The target is an extradiol dioxygenase from Gammaproteobacteria.

Target sequence: MSDNHNENKATAIGINHIALEVDDIAEALAFYGAFLRFEVTHQDDDAAFVYLGDQFINFSRGRTQAPDARRHFGIAVDNKELVRHILERIGIELAESRFLNFLDPWGNRVEITTYTNIQFSKAESVLNGMGMGHLTKSDQALKELRDRGLAPEQTR

Starting binder: GWEDLSPDEQNTIRNILMYLVGKADRIGKDKGLTVEQSVADKRPRVELALADSGLSEADKERLLAEYLAKLRAKVEARLAAQ

All structures and outcomes here reflect how a computer model saw the interface, and none was measured in a laboratory.

The first step was Arg26→Lys, in the binder's first helix, where the arginine formed a salt bridge with the target's Glu27. The mutation was predicted to weaken binding greatly, and the starting design remained the template. The variant could not be placed reliably on the target. Lysine keeps the positive charge, so the arginine's longer reach and forked, hydrogen-bonding tip probably mattered as well.

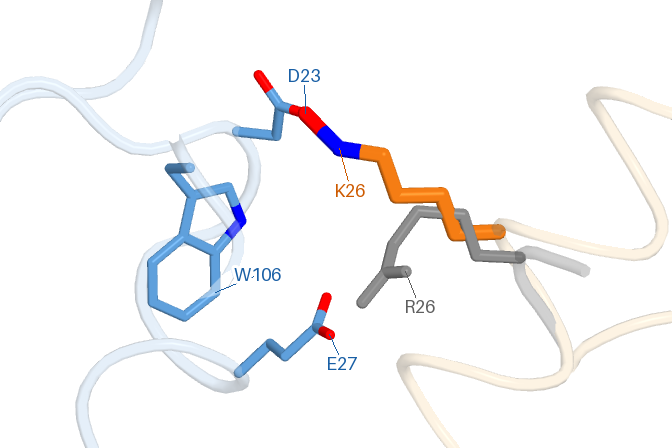
Arg26→Lys beside the target's Asp23, Glu27 and Trp106, with the old side chain in gray, the new one in orange and target residues in blue. Throughout, dashed lines are the polar contacts of just the one model drawn; the text counts only contacts that most of the models share.

Asp52→Glu lengthened a binder loop residue that hydrogen-bonded to the target's His85 and lay against its Arg89. The variant ranked level with the template and was not kept. Glu52 formed a salt bridge with Arg89 but gave up the bond to His85, while the binder's Tyr19 lost contact with the target's Glu27. Gains and losses seem to have canceled.

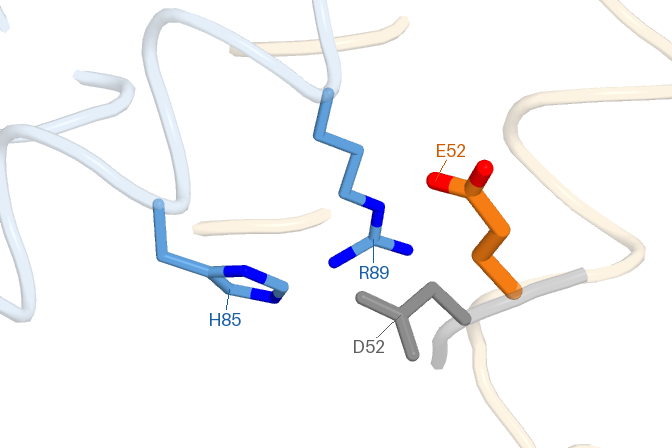
Asp52→Glu with the target's His85 and Arg89.

Tyr19→Ile replaced a first-helix residue that nestled among the target's Glu27, Ala30, Phe31, Ile90 and Pro105. It scored far below the template, and no dependable binding mode emerged. Isoleucine is hydrophobic, but its short, branched side chain probably could not span this largely nonpolar patch as the tyrosine had.

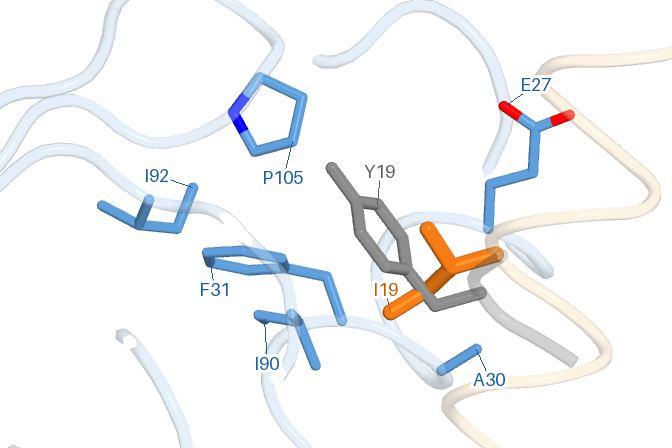
Tyr19→Ile with the target's Glu27, Ala30, Phe31, Ile90, Ile92 and Pro105.

Tyr19→Asp put a small acid in place of the same ring. This was computed to be highly unfavorable, leaving the binder's position uncertain. Besides losing the ring's packing, it would likely have pushed a negative charge against nonpolar target residues and close to the target's acidic Glu27.

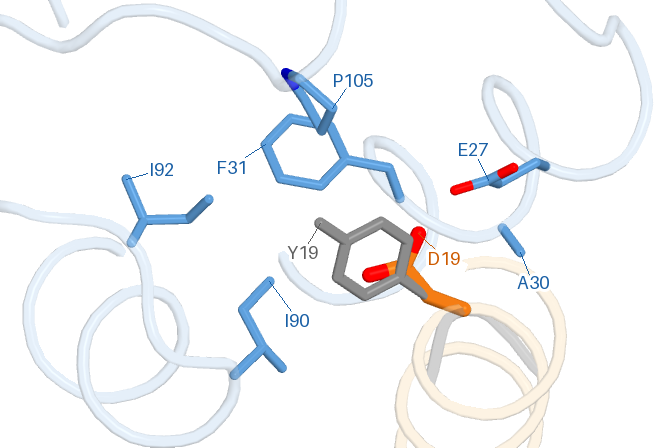
Tyr19→Asp, laid onto the earlier design's pose, with the target's Glu27, Ala30, Phe31, Ile90, Ile92 and Pro105.

Tyr19→Gln offered that patch a longer, uncharged polar side chain. It ranked much lower than the template, again without a trustworthy complex. Avoiding the charge was not enough, presumably because a flexible amide is a poor substitute for a broad, rigid ring.

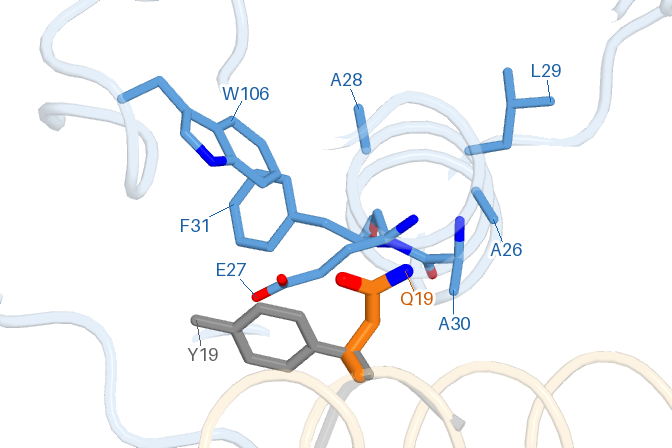
Tyr19→Gln, laid onto the earlier design's pose, with the target's Ala26 through Phe31 and Trp106.

Tyr19→Ala trimmed the tyrosine to a methyl group. Binding was predicted to diminish sharply, and the model found no convincing placement. Alanine suits a helix and adds neither bulk nor charge, which suggests that losing the tyrosine side chain was itself the problem.

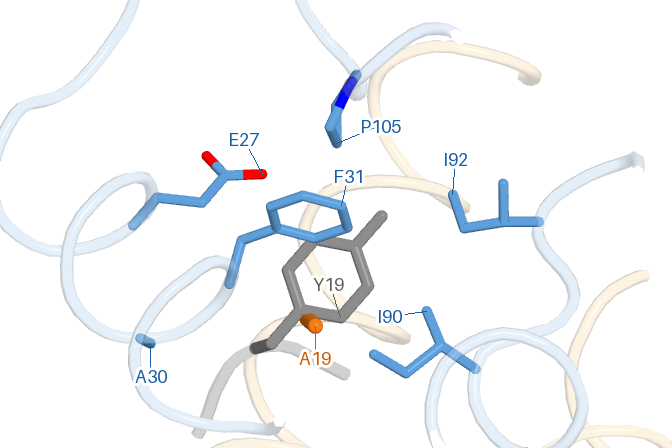
Tyr19→Ala with the target's Glu27, Ala30, Phe31, Ile90, Ile92 and Pro105.

One helical turn earlier came Asn15→Ser. The binder's asparagine rested on the target's Ala30, Gly33 and Ala34 and hydrogen-bonded to the backbone of Gly33. The variant scored far below the template and had no well-defined pose. Small target residues leave the backbone accessible here, and serine was probably too short to reach it while covering the alanines.

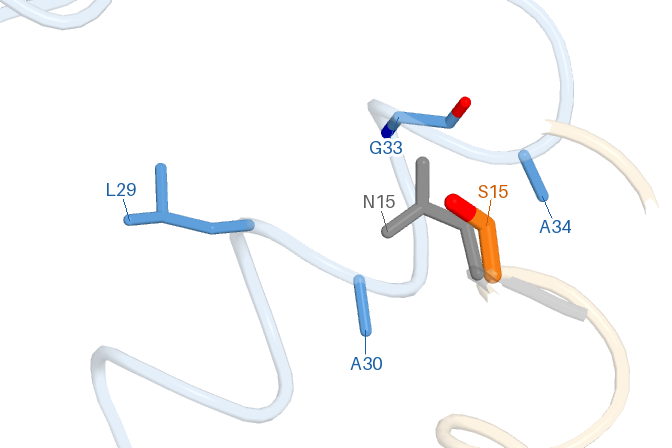
Asn15→Ser, laid onto the earlier design's pose, with the target's Leu29, Ala30, Gly33 and Ala34.

Gly22→Phe added a ring to the binder's first helix, where the glycine only grazed the target's Glu27. The mutation was predicted to strengthen binding, and this design became the template. Phe22 lay across the target's Ala26, Glu27 and Ala30, extending the contact surface beside the binder's Tyr19. The low-profile alanines likely left room for a flat hydrophobic group, and replacing glycine may also have steadied the helix.

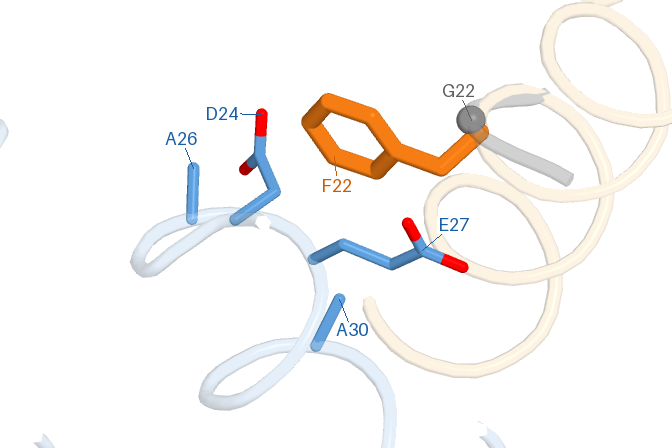
Gly22→Phe with the target's Asp24, Ala26, Glu27 and Ala30.

The next step combined Leu20→Glu and Asp52→Gln. In the template, the binder's Leu20 touched the target's Ile90, and its Asp52 leaned on the target's Arg89. The pair was computed to be strongly unfavorable. Neither new residue held a lasting contact, and the binder shifted, separating its Ile16 from the target's Ile86 and its Tyr19 from the target's Ala30. A charge beside Ile90 and the loss of an acid near Arg89 are both plausible causes, but their effects could not be separated.

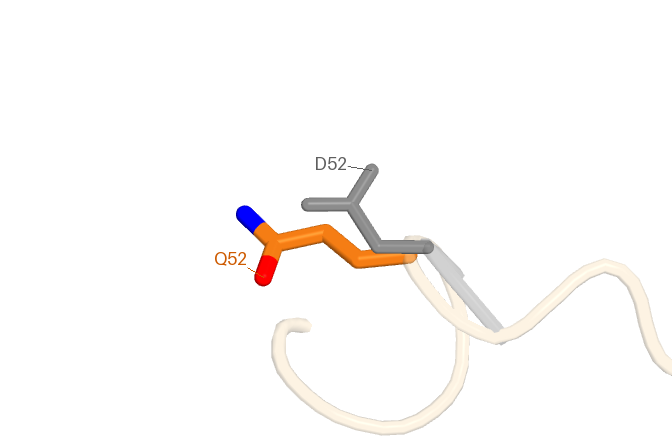
Asp52→Gln, with the old binder laid onto the new pose and no target residue close enough to be drawn.

Ala49→Tyr enlarged a residue in the binder's second helix whose backbone hydrogen-bonded to the target's Arg89. It ranked lower than the template. Tyr49 kept that bond and added packing against Arg89, but the binder's Asp52 lost its own contact with the arginine. The larger side chain may have displaced a more useful partner.

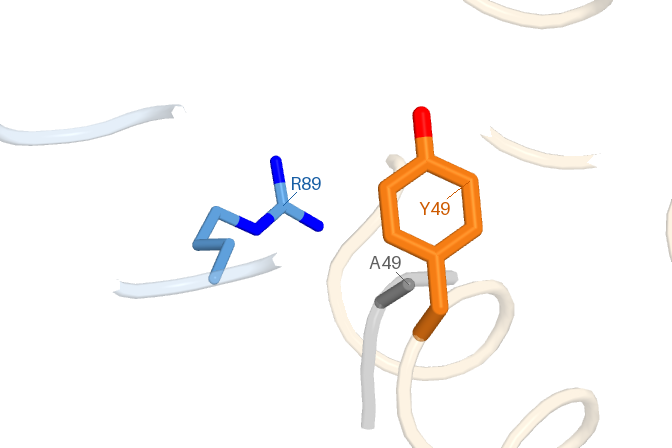
Ala49→Tyr with the target's Arg89.

Met18→Phe and Arg26→Met were made together in the binder's first helix. Met18 only brushed the target's Ala30, whereas Arg26 was paired with the target's Glu27. The combination was predicted to weaken binding severely and yielded no reliable complex. Methionine cannot form a salt bridge, so the result fit the earlier sensitivity of position 26, although Phe18 may have contributed.

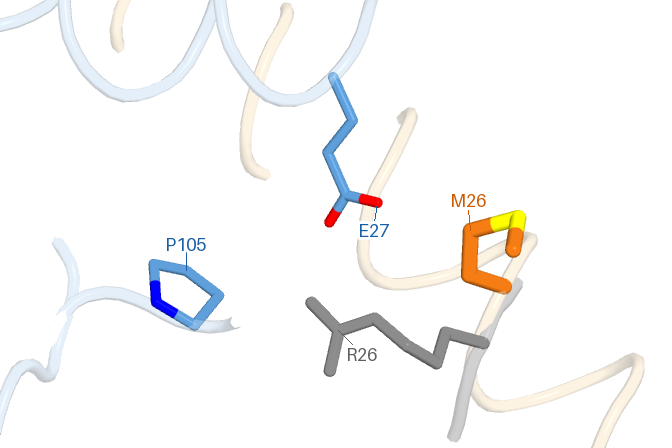
Arg26→Met with the target's Glu27 and Pro105.

Tyr19→Phe was paired with Ala49→Gln, altering the binder's ring on the patch around the target's Phe31 and its backbone contact with the target's Arg89. The design scored far below the template. Yet Phe19 touched the same residues as the tyrosine, and Gln49 kept the backbone bond while adding hydrogen bonds to the side chain and backbone of Arg89. The binder's Asp52 lost its packing on Arg89, as it had with Tyr49. That loss, the missing tyrosine hydroxyl or both may have mattered, but the contacts did not account for so large a drop.

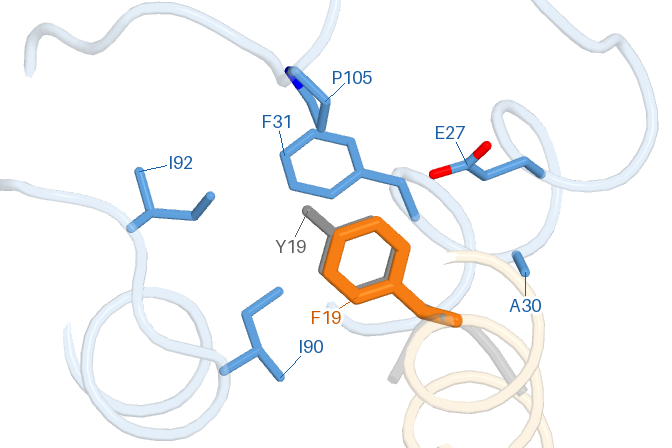
Tyr19→Phe with the target's Glu27, Ala30, Phe31, Ile90, Ile92 and Pro105.

Lys42→Phe changed a second-helix residue of the binder that had no persistent contact with the target. The mutation was computed to be favorable and joined Phe22 in the template. Phe42 also stayed clear of the target, so the contacts offered no explanation. An effect on the binder's own packing or charge is possible.

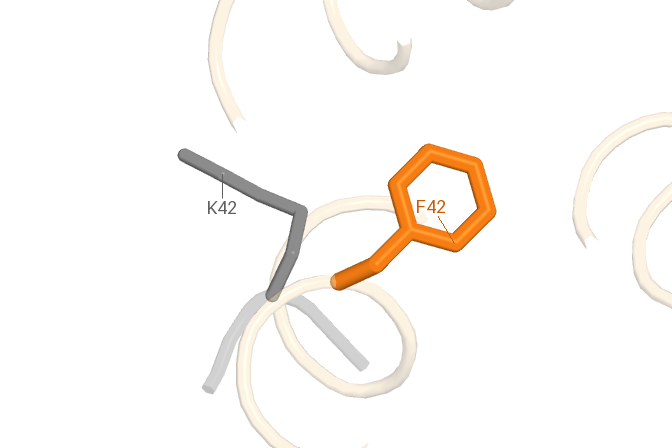
Lys42→Phe, with no target residue near enough to be drawn.

Asn11→Asp, in the binder's first helix, came with Arg45→Gln in its second. Neither original residue touched the target consistently. Together they were predicted to boost binding, and both were carried forward. The new side chains made no stable target contact either, but the binder's Asp52 regained its hydrogen bond to the target's His85. Both mutations made the binder more negative and may have subtly adjusted its fit, though neither could be credited alone.

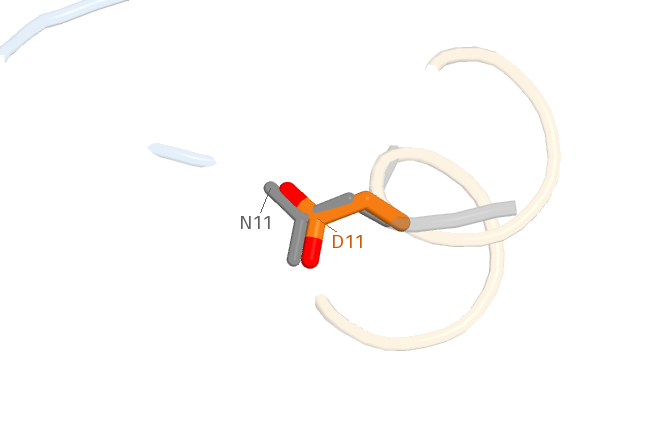
Asn11→Asp, with no target residue within drawing distance.

Lys23→Ile replaced a first-helix lysine that lightly touched the target's Glu27, Ile90 and Gly91. The variant ranked much lower than the template. Ile23 made no sustained target contact, and although the binder's Arg26 gained a salt bridge to the target's Asp23, its Asp52 lost the bond to the target's His85. The lysine's length and positive charge near Glu27 may have been worth more than its faint contacts implied.

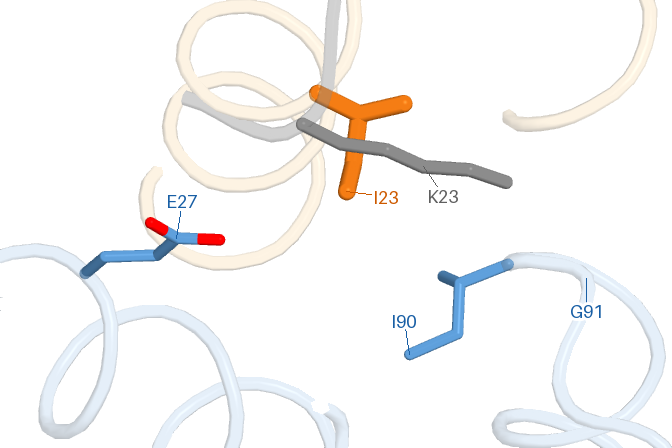
Lys23→Ile with the target's Glu27, Ile90 and Gly91.

Ile16→Met altered a first-helix residue seated against the target's Ala34 and Ile90. Predicted binding was essentially unchanged, and the template kept its isoleucine. Met16 held on to Ile90 and traded Ala34 for the target's Ile86 and Arg89, while the binder's Asp52 lost both its hydrogen bond to His85 and its salt bridge to Arg89. The new packing apparently offset those polar losses.

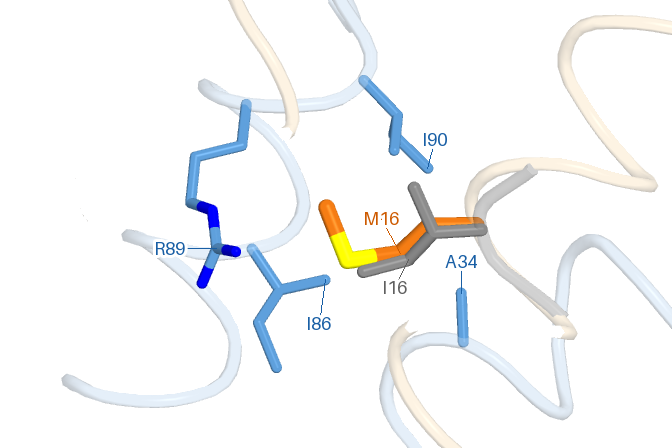
Ile16→Met with the target's Ala34, Ile86, Arg89 and Ile90.

Ala51→Ile added bulk to the binder's second helix, at a residue that only skimmed the target's Arg89. It scored about even with the template and was not adopted. Ile51 made similarly slight contact, so the extra carbon atoms probably found little to pack against.

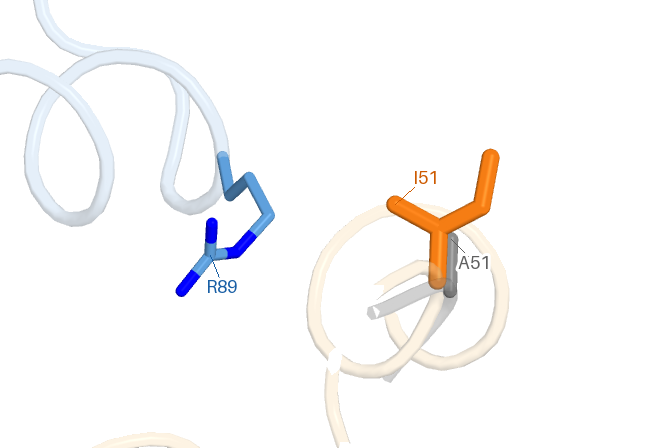
Ala51→Ile with the target's Arg89.

The best design overall carried Asn11→Asp, Gly22→Phe, Lys42→Phe and Arg45→Gln. It ranked far higher than the starting binder, and its interface was predicted with confidence.

Final binder: GWEDLSPDEQDTIRNILMYLVFKADRIGKDKGLTVEQSVADFRPQVELALADSGLSEADKERLLAEYLAKLRAKVEARLAAQ

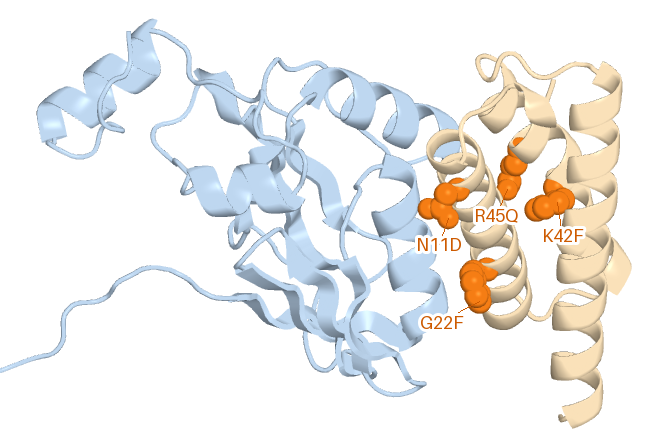
The whole final complex, with the target in pale blue, the binder in pale orange and the side chains that differ from the start as orange spheres.

For this target, the predictions favor a binder helix that covers the nonpolar surface around the target's Ala30, Phe31, Ala34, Ile90 and Pro105. At its center they favor tyrosine at binder position 19, where smaller residues all fared badly and phenylalanine, tried only alongside another mutation, was not shown to be a safe substitute. Around it, they favor phenylalanine at 22 over the target's Ala26 and Ala30, asparagine at 15 to reach the backbone of the target's Gly33, and a hydrophobic residue, isoleucine or methionine, at 16 against the target's Ile90.

At the edges, the preferred designs paired opposite charges: the binder's Arg26 with the target's Glu27, its Asp8 (never varied) with the target's Arg37, and an acid at binder position 52 with the target's Arg89, where aspartate could also reach His85. The predictions support keeping the binder's Lys23 and, less certainly, its Leu20, along with Phe42 and the Asp11 and Gln45 pair, whose benefits appeared indirect. They argue against shortening the binder's Asn15, replacing its Arg26 even with lysine, or enlarging its Ala49, where added contacts with Arg89 came at the expense of Asp52.